# Refining an antibody against a core-binding domain

The target is a core-binding (CB) domain-containing protein from Bacillales, possibly a single domain of it. The binder, an antibody Fv, is modelled against a site made of helices and their neighbouring loops.

Target sequence: MEFGDFLRKNYHLGDKSVKDYISRLNVILNKGLYNGEKELTPSLIASVDREYPEDSHYRLTLKRYIEFQNKQKENRGGKNYG

Starting design: VH: QVQLVQSGAEVKKPGSSVKVSCKASGGTSNKLILSWVRQAPGQGLEWMGWINTYSGKTNYAQKFQGRVIITADESSNTAYMELNSLKSEDTAVYYCAKVELKYSLSSPNVFTIGLVIWGQGTMVTVSS VL: DIVLTQTPLSLPVSLGDQASISCRSSQSLVSSNGNTNLHWYLQKPGQSPKLLIYKVSNRLSGVPDRFSGSGSGTDFTLKISRVEAEDLGVYFCSQTTEQFRATFGAGTKLELK

Modelled complex:
């Protein structure tokens, strides 16, 4: 199962929304804002919100990606990088 | 678009240390993953390690573990690579480069596409 | 760490020739998620390296289609269908792990006869 499948199944998102989540996730990754953390901590939220104060979708994207990674079982997504 | 500008050339004696800087500019944030890669004269590329400038997390090549320290300074948008106990074999051009990451729907995991944006390089010469 | 062996180390060509460069890895480069993280760089004299191809066969934007990458598992090839003067320099293959650790091949110098 990949992130798009998770979004469709758990949040009933269509293809257009899934594409937007993938796009925002790639932005988050290339800003170095996410380093494989297993929890969405207040400091992590604050860092994303500081970069994107006018768009809460970036925080939501990271939240849902961490949920997805946690549902991928003990093998944990993230892989210690960001 | 991010640009990476490195500090100037250095001449060092064996046994000393060098600290090369890499300043990121042109982006809205200096939060990125930077690799350090060196190249001895006439030789190939050698990966030394990376830093996530947001978290401070590092990952070092085994060969340099214990001799290299990679850091980042939030206030100046600058990352640093310090190499200790220098030998003549450490004479090289030292590059910083931005790790480019990607997530695609064809894979459940993030991957890197490689090093897309490179600094201009810093020559470090180690001689008596 | 994974060792990458490039052949040949020097490749003399005439302009217009086809060039082929091999990269062989000490172990399979297929990650647990099915990605093959083998990349190709060109370093022209006096310049920083530039990424050409990522994940075996994906050209970066702006890279001419005369460059093609292929291979699987442990054996990989970069081909240039018709060498131009701007293609001269040293080609490196590189692999990356899921933790973004990297290694490079020793390089192949593409040069005029």
């Amino acid at each position: 199962m990949e992130f798009g499948d998770f979004l469709r199944k758990n949040y009933h998102l269509g293809d257009k929304s899934v594409k937007d989540y993938i796009s925002r996730l790639n932005v988050i990754l290339n800003k170095g804002l996410y380093n494989g953390e297993k929890e969405l901590t207040p400091s992590l939220i604050a860092s994303v919100d500081r970069e994107y104060p006018e768009d809460s979708h970036y925080r939501l994207t990271l939240k849902r990606y961490i949920e997805f990674q946690n549902k991928q079982k003990e093998n944990r997504g993230g892989k210690n990088y960001g | 678009q991010v640009q990476l500008v490195q500090s100037g050339a250095e001449v060092k004696k064996p046994g000393s240390s060098v600290k090369v800087s890499c300043k990121a500019s042109g982006g809205t944030s200096n939060k990125l993953i930077l690799s350090w890669v060196r190249q001895a004269p006439g030789q190939g590329l050698e990966w030394m390690g990376w830093i996530n400038t947001y978290s401070g997390k590092t990952n070092y090549a085994q060969k340099f573990q214990g001799r290299v320290i990679i850091t980042a300074d939030e206030s100046s948008n600058t990352a640093y690579m310090e190499l200790n106990s220098l030998k003549s074999e450490d004479t090289a051009v030292y590059y910083c480069a931005k790790v480019e990451l990607k997530y695609s729907l064809s894979s459940p995991n993030v991957f890197t596409i490689g090093l897309v944006i490179w600094g201009q390089g810093t020559m470090v010469t180690v001689s008596s | 760490d994974i060792v990458l062996t490039q052949t040949p180390l020097s490749l003399p060509v005439s302009l217009g020739d086809q060039a082929s460069i091999s990269c062989r890895s000490s172990q399979s480069l297929v990650s647990s998620n099915g990605n093959t993280n083998l990349h190709w760089y060109l370093q022209k004299p006096g310049q920083s390296p530039k990424l050409l191809i990522y994940k075996v066969s994906n050209r970066l934007s702006g890279v001419p289609d005369r460059f093609s990458g292929s291979g699987s598992g442990t054996d990989f090839t970069l081909k240039i269908s018709r060498v131009e003067a701007e293609d001269l320099g040293v080609y490196f293959c590189s692999q990356t792990t899921e933790q973004f650790r990297a290694t490079f091949g020793a390089g192949t110098k593409l040069e005029l006869k």

Every structure here is predicted, and every binding outcome is computed from those structures rather than measured. Numbering runs sequentially along each chain, without an antibody numbering scheme. Each mutant is compared with the working design, the best one so far.

## 1. Heavy-chain K31R + Y54F + K102G

In the starting design, heavy-chain K31 pairs its backbone with that of target G32 and lies near the like-charged R50. Heavy-chain Y54 rests against target G32 and S47, hydrogen-bonding to the latter, while heavy-chain K102 grazes target N26.

The triple swap reduces predicted affinity and is dropped. No reliable pose emerges. Losing the tyrosine hydroxyl may contribute, but the swaps cannot be judged separately.

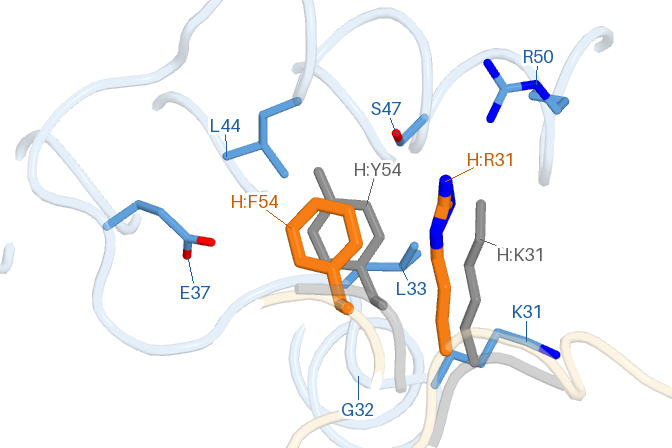
Heavy-chain K31R and Y54F near target G32, S47 and R50, with old side chains gray, new ones orange and target residues blue. Throughout, dashed lines are the polar contacts of just the one model drawn; the text counts only contacts that most of the models share.

## 2. Heavy-chain K57G + L101F + Y103F

In CDR-H3, Y103 nestles among target F3, I22, L25 and Y65 and hydrogen-bonds to the F3 backbone, while heavy-chain L101 leans on target L29. In CDR-H2, K57 brushes target N35 and N80.

The complex is predicted to be far looser, so the starting design stays. The mutant cannot be placed with confidence. Phenylalanine lacks Y103's hydroxyl and is bulkier than L101, though any of the swaps could be responsible.

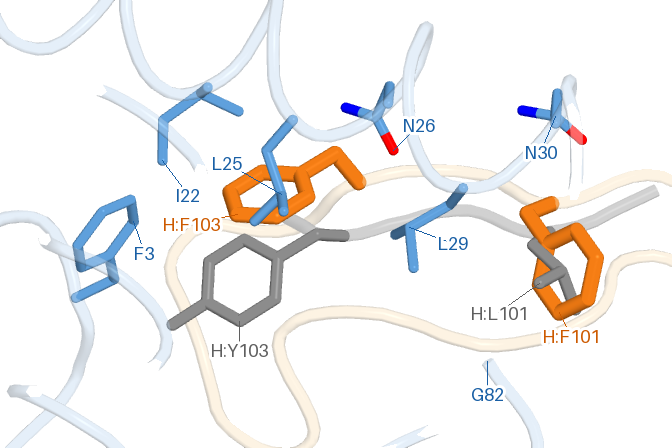
Heavy-chain Y103F and L101F, overlaid on the earlier pose, near target F3, I22, L25 and L29.

## 3. Heavy-chain P108G

P108, in CDR-H3, lightly touches target M1, E2, Y65, F68, Q69 and Q72.

For this binder, P108G greatly hinders predicted binding and is discarded. Its pose is uncertain. Proline restricts the backbone and glycine frees it, so the loop may lose a useful shape.

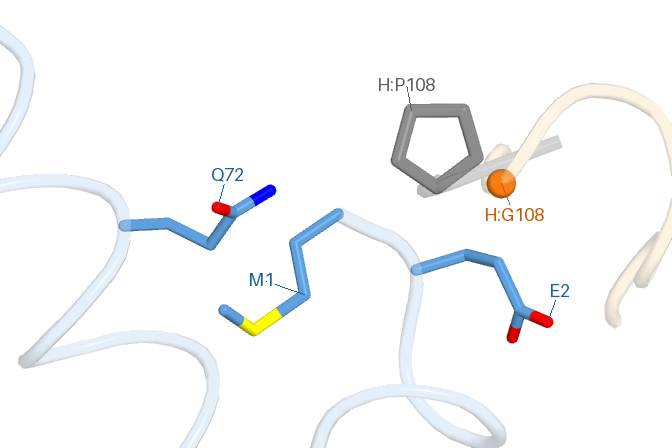
Heavy-chain P108G beside target M1, E2 and Q72.

## 4. Heavy-chain K57Q

This time K57, with its glancing contacts to target N35 and N80, changes alone.

Carrying K57Q, the modelled complex appears much less stable, and lysine stays. No dependable pose is found. The positive charge may matter, but such faint contacts do not explain so large a loss.

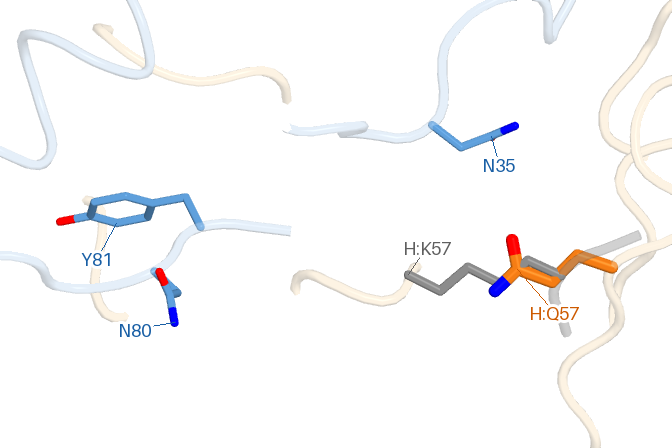
Heavy-chain K57Q near target N35, N80 and Y81.

## 5. Heavy-chain V110I

V110, in CDR-H3, sits against target L29 and Y81. Isoleucine adds one carbon.

Set against the working design, the mutant is predicted to bind far tighter, and it takes over. I110 meets target L29, Y34 and Y65, and its backbone hydrogen-bonds to Y65. The longer side chain probably fills this hydrophobic patch better. Elsewhere, heavy-chain S29 and K31 gain hydrogen bonds to target G32 and S47 respectively, and heavy-chain I33 settles against target N35.

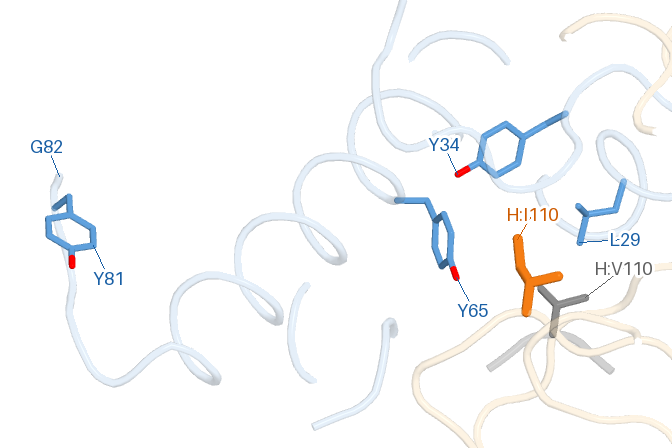
Heavy-chain V110I among target L29, Y34, Y65 and Y81.

## 6. Heavy-chain N109S

The adjacent N109 only skims target Y65 and Q69.

In the N109S mutant, the binder's computed hold is about unchanged, and the swap is not adopted. Serine still skims Y65, suggesting that the amide adds little. Heavy-chain T28 loses its contact with target E51, and heavy-chain P108 its backbone bond to target Q69, without evident cost.

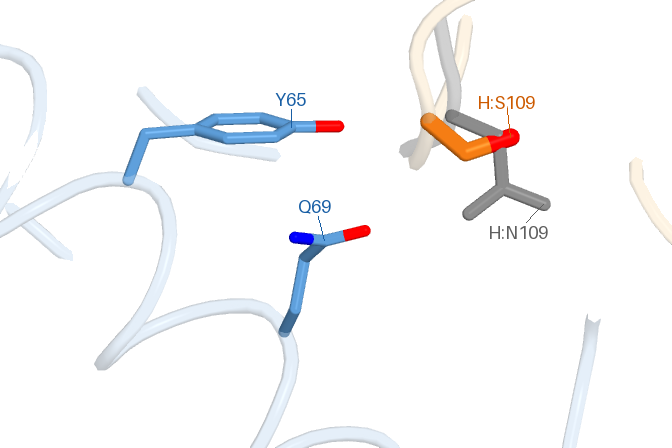
Heavy-chain N109S beside target Y65 and Q69.

## 7. Heavy-chain T28S + K102T + S107T

T28, in CDR-H1, rests on target E51. In CDR-H3, K102 grazes target N26 and L29, and S107 grazes target E2.

These swaps sharply reduce predicted affinity and are dropped. Yet heavy-chain S28 hydrogen-bonds to target K31, heavy-chain T102 does so to target N26, and heavy-chain T107 stays near E2. The contacts leave the loss unexplained, a reminder that new hydrogen bonds do not guarantee improvement.

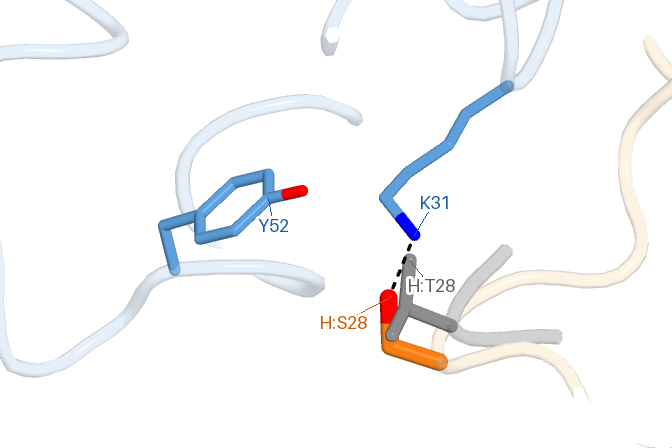
Heavy-chain T28S near target K31 and Y52, with the old binder overlaid on the new pose.

## 8. Heavy-chain S106G + P108T + N109S

Within CDR-H3, S106 has no lasting target contact, the P108 backbone hydrogen-bonds to target Q69, and N109 skims target Y65 and Q69.

The complex is predicted to be tighter, and this mutant becomes the working design. The G106 backbone bonds to target E2, and the T108 backbone to target Q69 and Q72. Heavy-chain S109 remains peripheral, while L105 stops leaning on target E2. Glycine may let the loop bend toward E2, but this comparison credits only the combination.

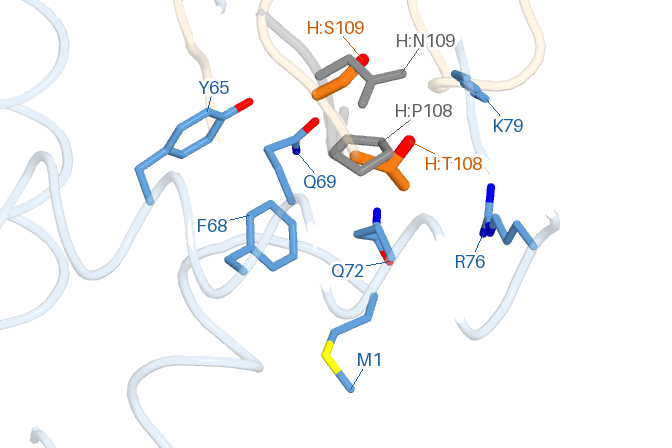
Heavy-chain P108T and N109S near target Y65, F68, Q69 and Q72.

## 9. Heavy-chain L105I

L105, also in CDR-H3, lies against target I22. Isoleucine is the same size but branches closer to the backbone.

For this binder, L105I helps predicted binding and is carried forward. I105 only brushes target E2 and I22, so direct contact does not account for the gain. The earlier branch may steady the loop.

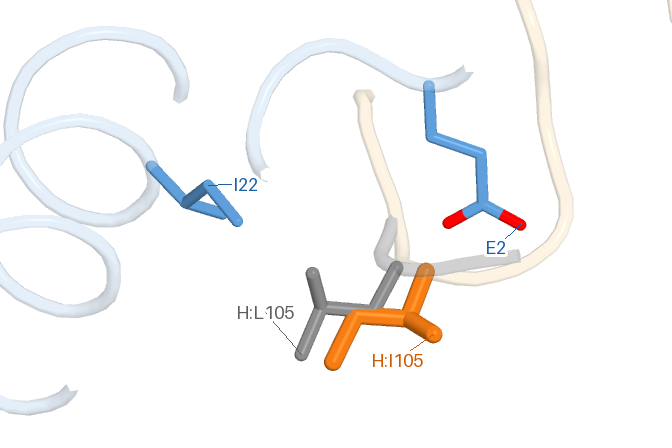
Heavy-chain L105I beside target E2 and I22.

## 10. Heavy-chain Y103K

Y103 occupies the pocket lined by target F3, I22, L25 and Y65. Its hydroxyl bonds to the F3 backbone, and its own backbone to target N26.

Carrying Y103K, the modelled complex appears far less stable, so tyrosine stays. No trustworthy pose results. Lysine probably replaces a well-fitted ring with a charge that is costly to bury among hydrophobic residues.

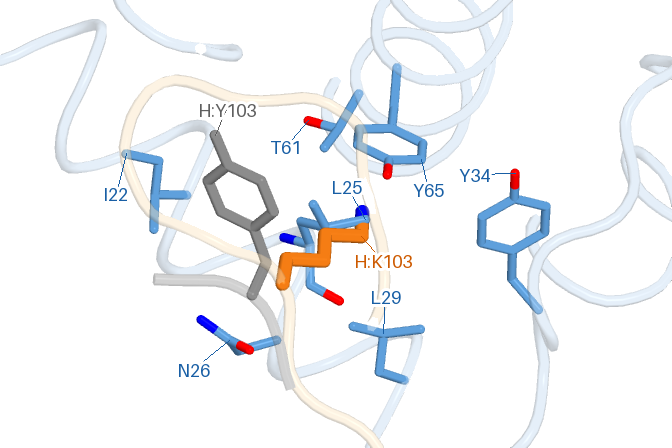
Heavy-chain Y103K, overlaid on the earlier pose, near target I22, L25, N26 and Y65.

## 11. Heavy-chain T108P

In the current working design, T108 makes only light contact with target M1, F68, Q72 and R76. This swap restores the original proline.

The mutant is predicted to bind more weakly, so threonine is kept. The P108 backbone nevertheless bonds to target Q69 and Q72. Heavy-chain K31 also gains a salt bridge to target E51, and heavy-chain Y54 a hydrogen bond to target R50. These gains do not explain the result; proline may be too restrictive for the altered loop.

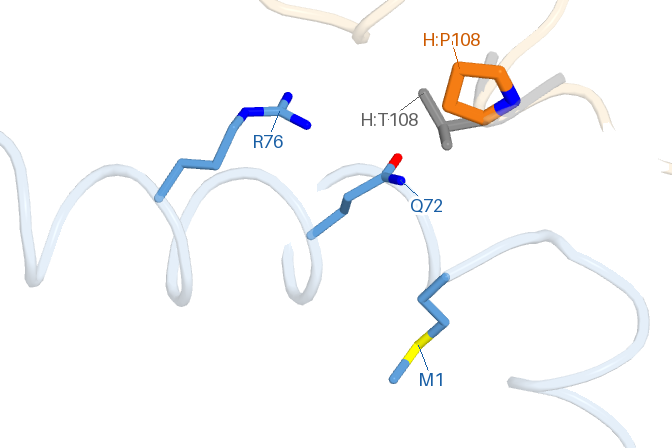
Heavy-chain T108P near target M1, Q72 and R76.

## 12. Heavy-chain G106A

G106 hydrogen-bonds through its backbone to target E2. Alanine adds a methyl group.

In this mutant, the binder's predicted hold is much weaker, and glycine stays. A106 makes no persistent contact, and the binder shifts. Heavy-chain L101 leaves target N35 and heavy-chain I110 loses its bond to target Y65, although heavy-chain Y54 and I105 find new packing. The loop probably needs a turn that glycine makes more easily.

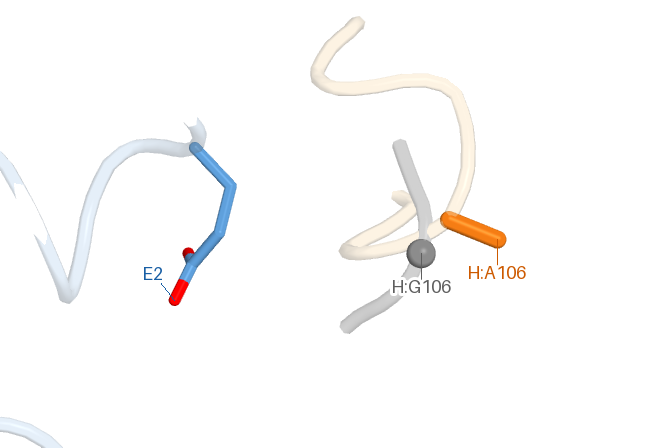
Heavy-chain G106A beside target E2.

## 13. Heavy-chain K98L

K98, at the base of CDR-H3, just reaches target N30.

The K98L swap reduces predicted affinity and is dropped. Leucine makes no consistent target contact. With so little contact at stake, lysine may instead serve by supporting the loop.

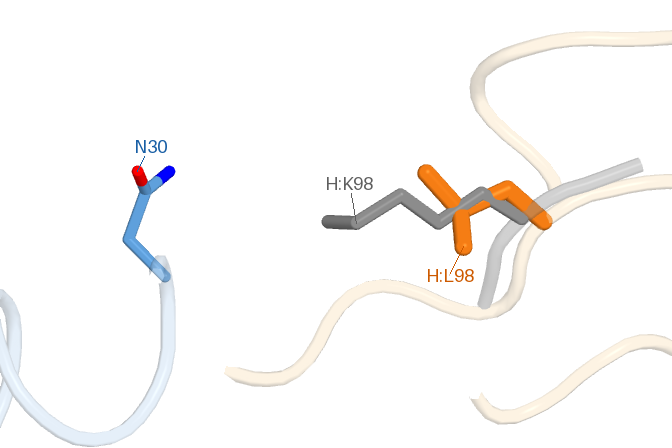
Heavy-chain K98L near target N30.

## 14. Heavy-chain T108K

This swap puts a long, charged side chain where T108 brushes target M1, F68, Q72 and R76.

The modelled complex is likely no different in strength, so threonine remains. The K108 backbone bonds to target Q69, and heavy-chain T28 gains a bond to the backbone of target K31. Position 108 may be exposed enough to accommodate lysine.

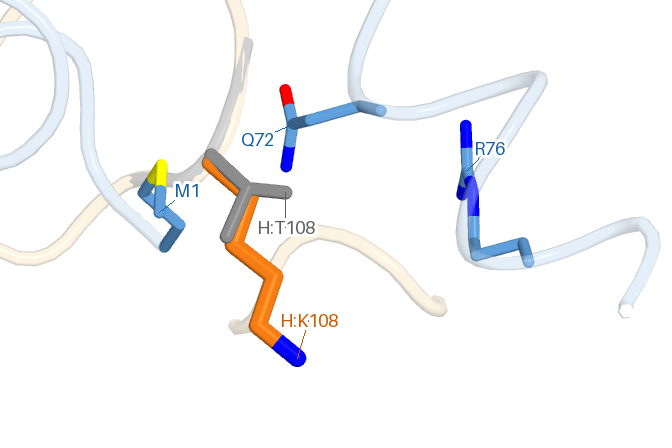
Heavy-chain T108K near target M1, Q72 and R76.

## 15. Heavy-chain E100L

E100, in CDR-H3, has only marginal contact with target N30.

For this binder, E100L is predicted to be roughly binding-neutral and is not kept. Leucine presses against N30, while heavy-chain I110 loses its packing with target Y34. The two changes may offset each other.

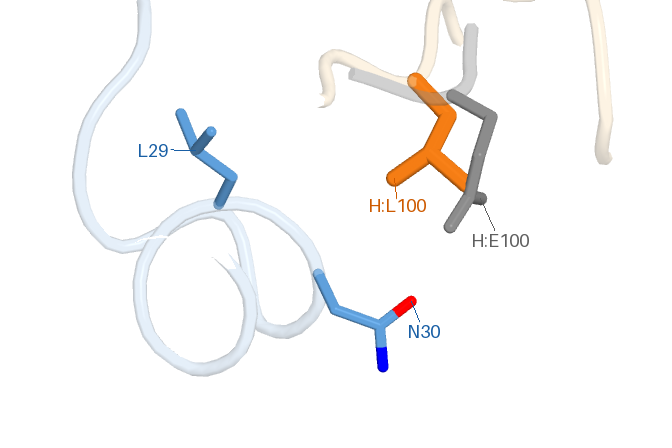
Heavy-chain E100L beside target L29 and N30.

## What this target wants from a binder

The best design overall is mutant 9, carrying heavy-chain L105I + S106G + P108T + N109S + V110I. It is predicted to bind far better than the start, with a confidently modelled interface.

Final design: VH: QVQLVQSGAEVKKPGSSVKVSCKASGGTSNKLILSWVRQAPGQGLEWMGWINTYSGKTNYAQKFQGRVIITADESSNTAYMELNSLKSEDTAVYYCAKVELKYSIGSTSIFTIGLVIWGQGTMVTVSS VL: DIVLTQTPLSLPVSLGDQASISCRSSQSLVSSNGNTNLHWYLQKPGQSPKLLIYKVSNRLSGVPDRFSGSGSGTDFTLKISRVEAEDLGVYFCSQTTEQFRATFGAGTKLELK

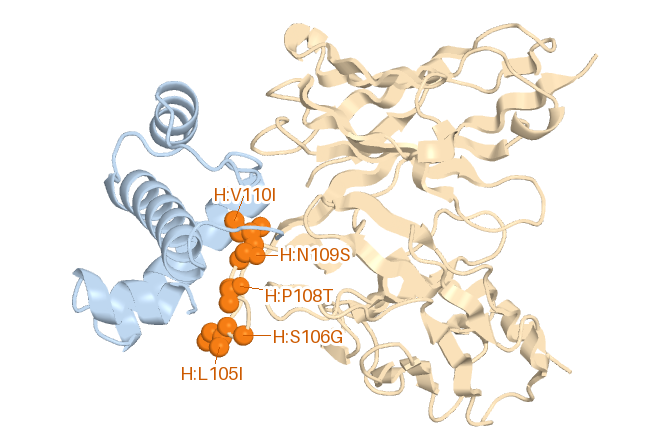
The final complex, with the target pale blue, the binder pale orange and side chains that differ from the start as orange spheres.

The predictions favor an interface carried by CDR-H3. Heavy-chain Y103 supplies a ring for the pocket of target F3, I22, L25 and Y65, plus a hydroxyl for the F3 backbone. Heavy-chain L101 and I110 cover target L29 with aliphatic side chains, and I110 also reaches target Y34 and Y65. Around this core, heavy-chain T28, S29, I33 and Y54 and light-chain S32 add supporting contacts.

Along the heavy-chain loop, the models prefer isoleucine at 105, glycine at 106 for its backbone bond to target E2, and threonine or lysine at 108. Positions 100 and 109 tolerate the swaps tried.

The predictions argue against lysine at heavy-chain 103, alanine at 106, and glycine or proline at 108. They also favor keeping heavy-chain K57 and K98, which show that a residue with little target contact is not necessarily free to change.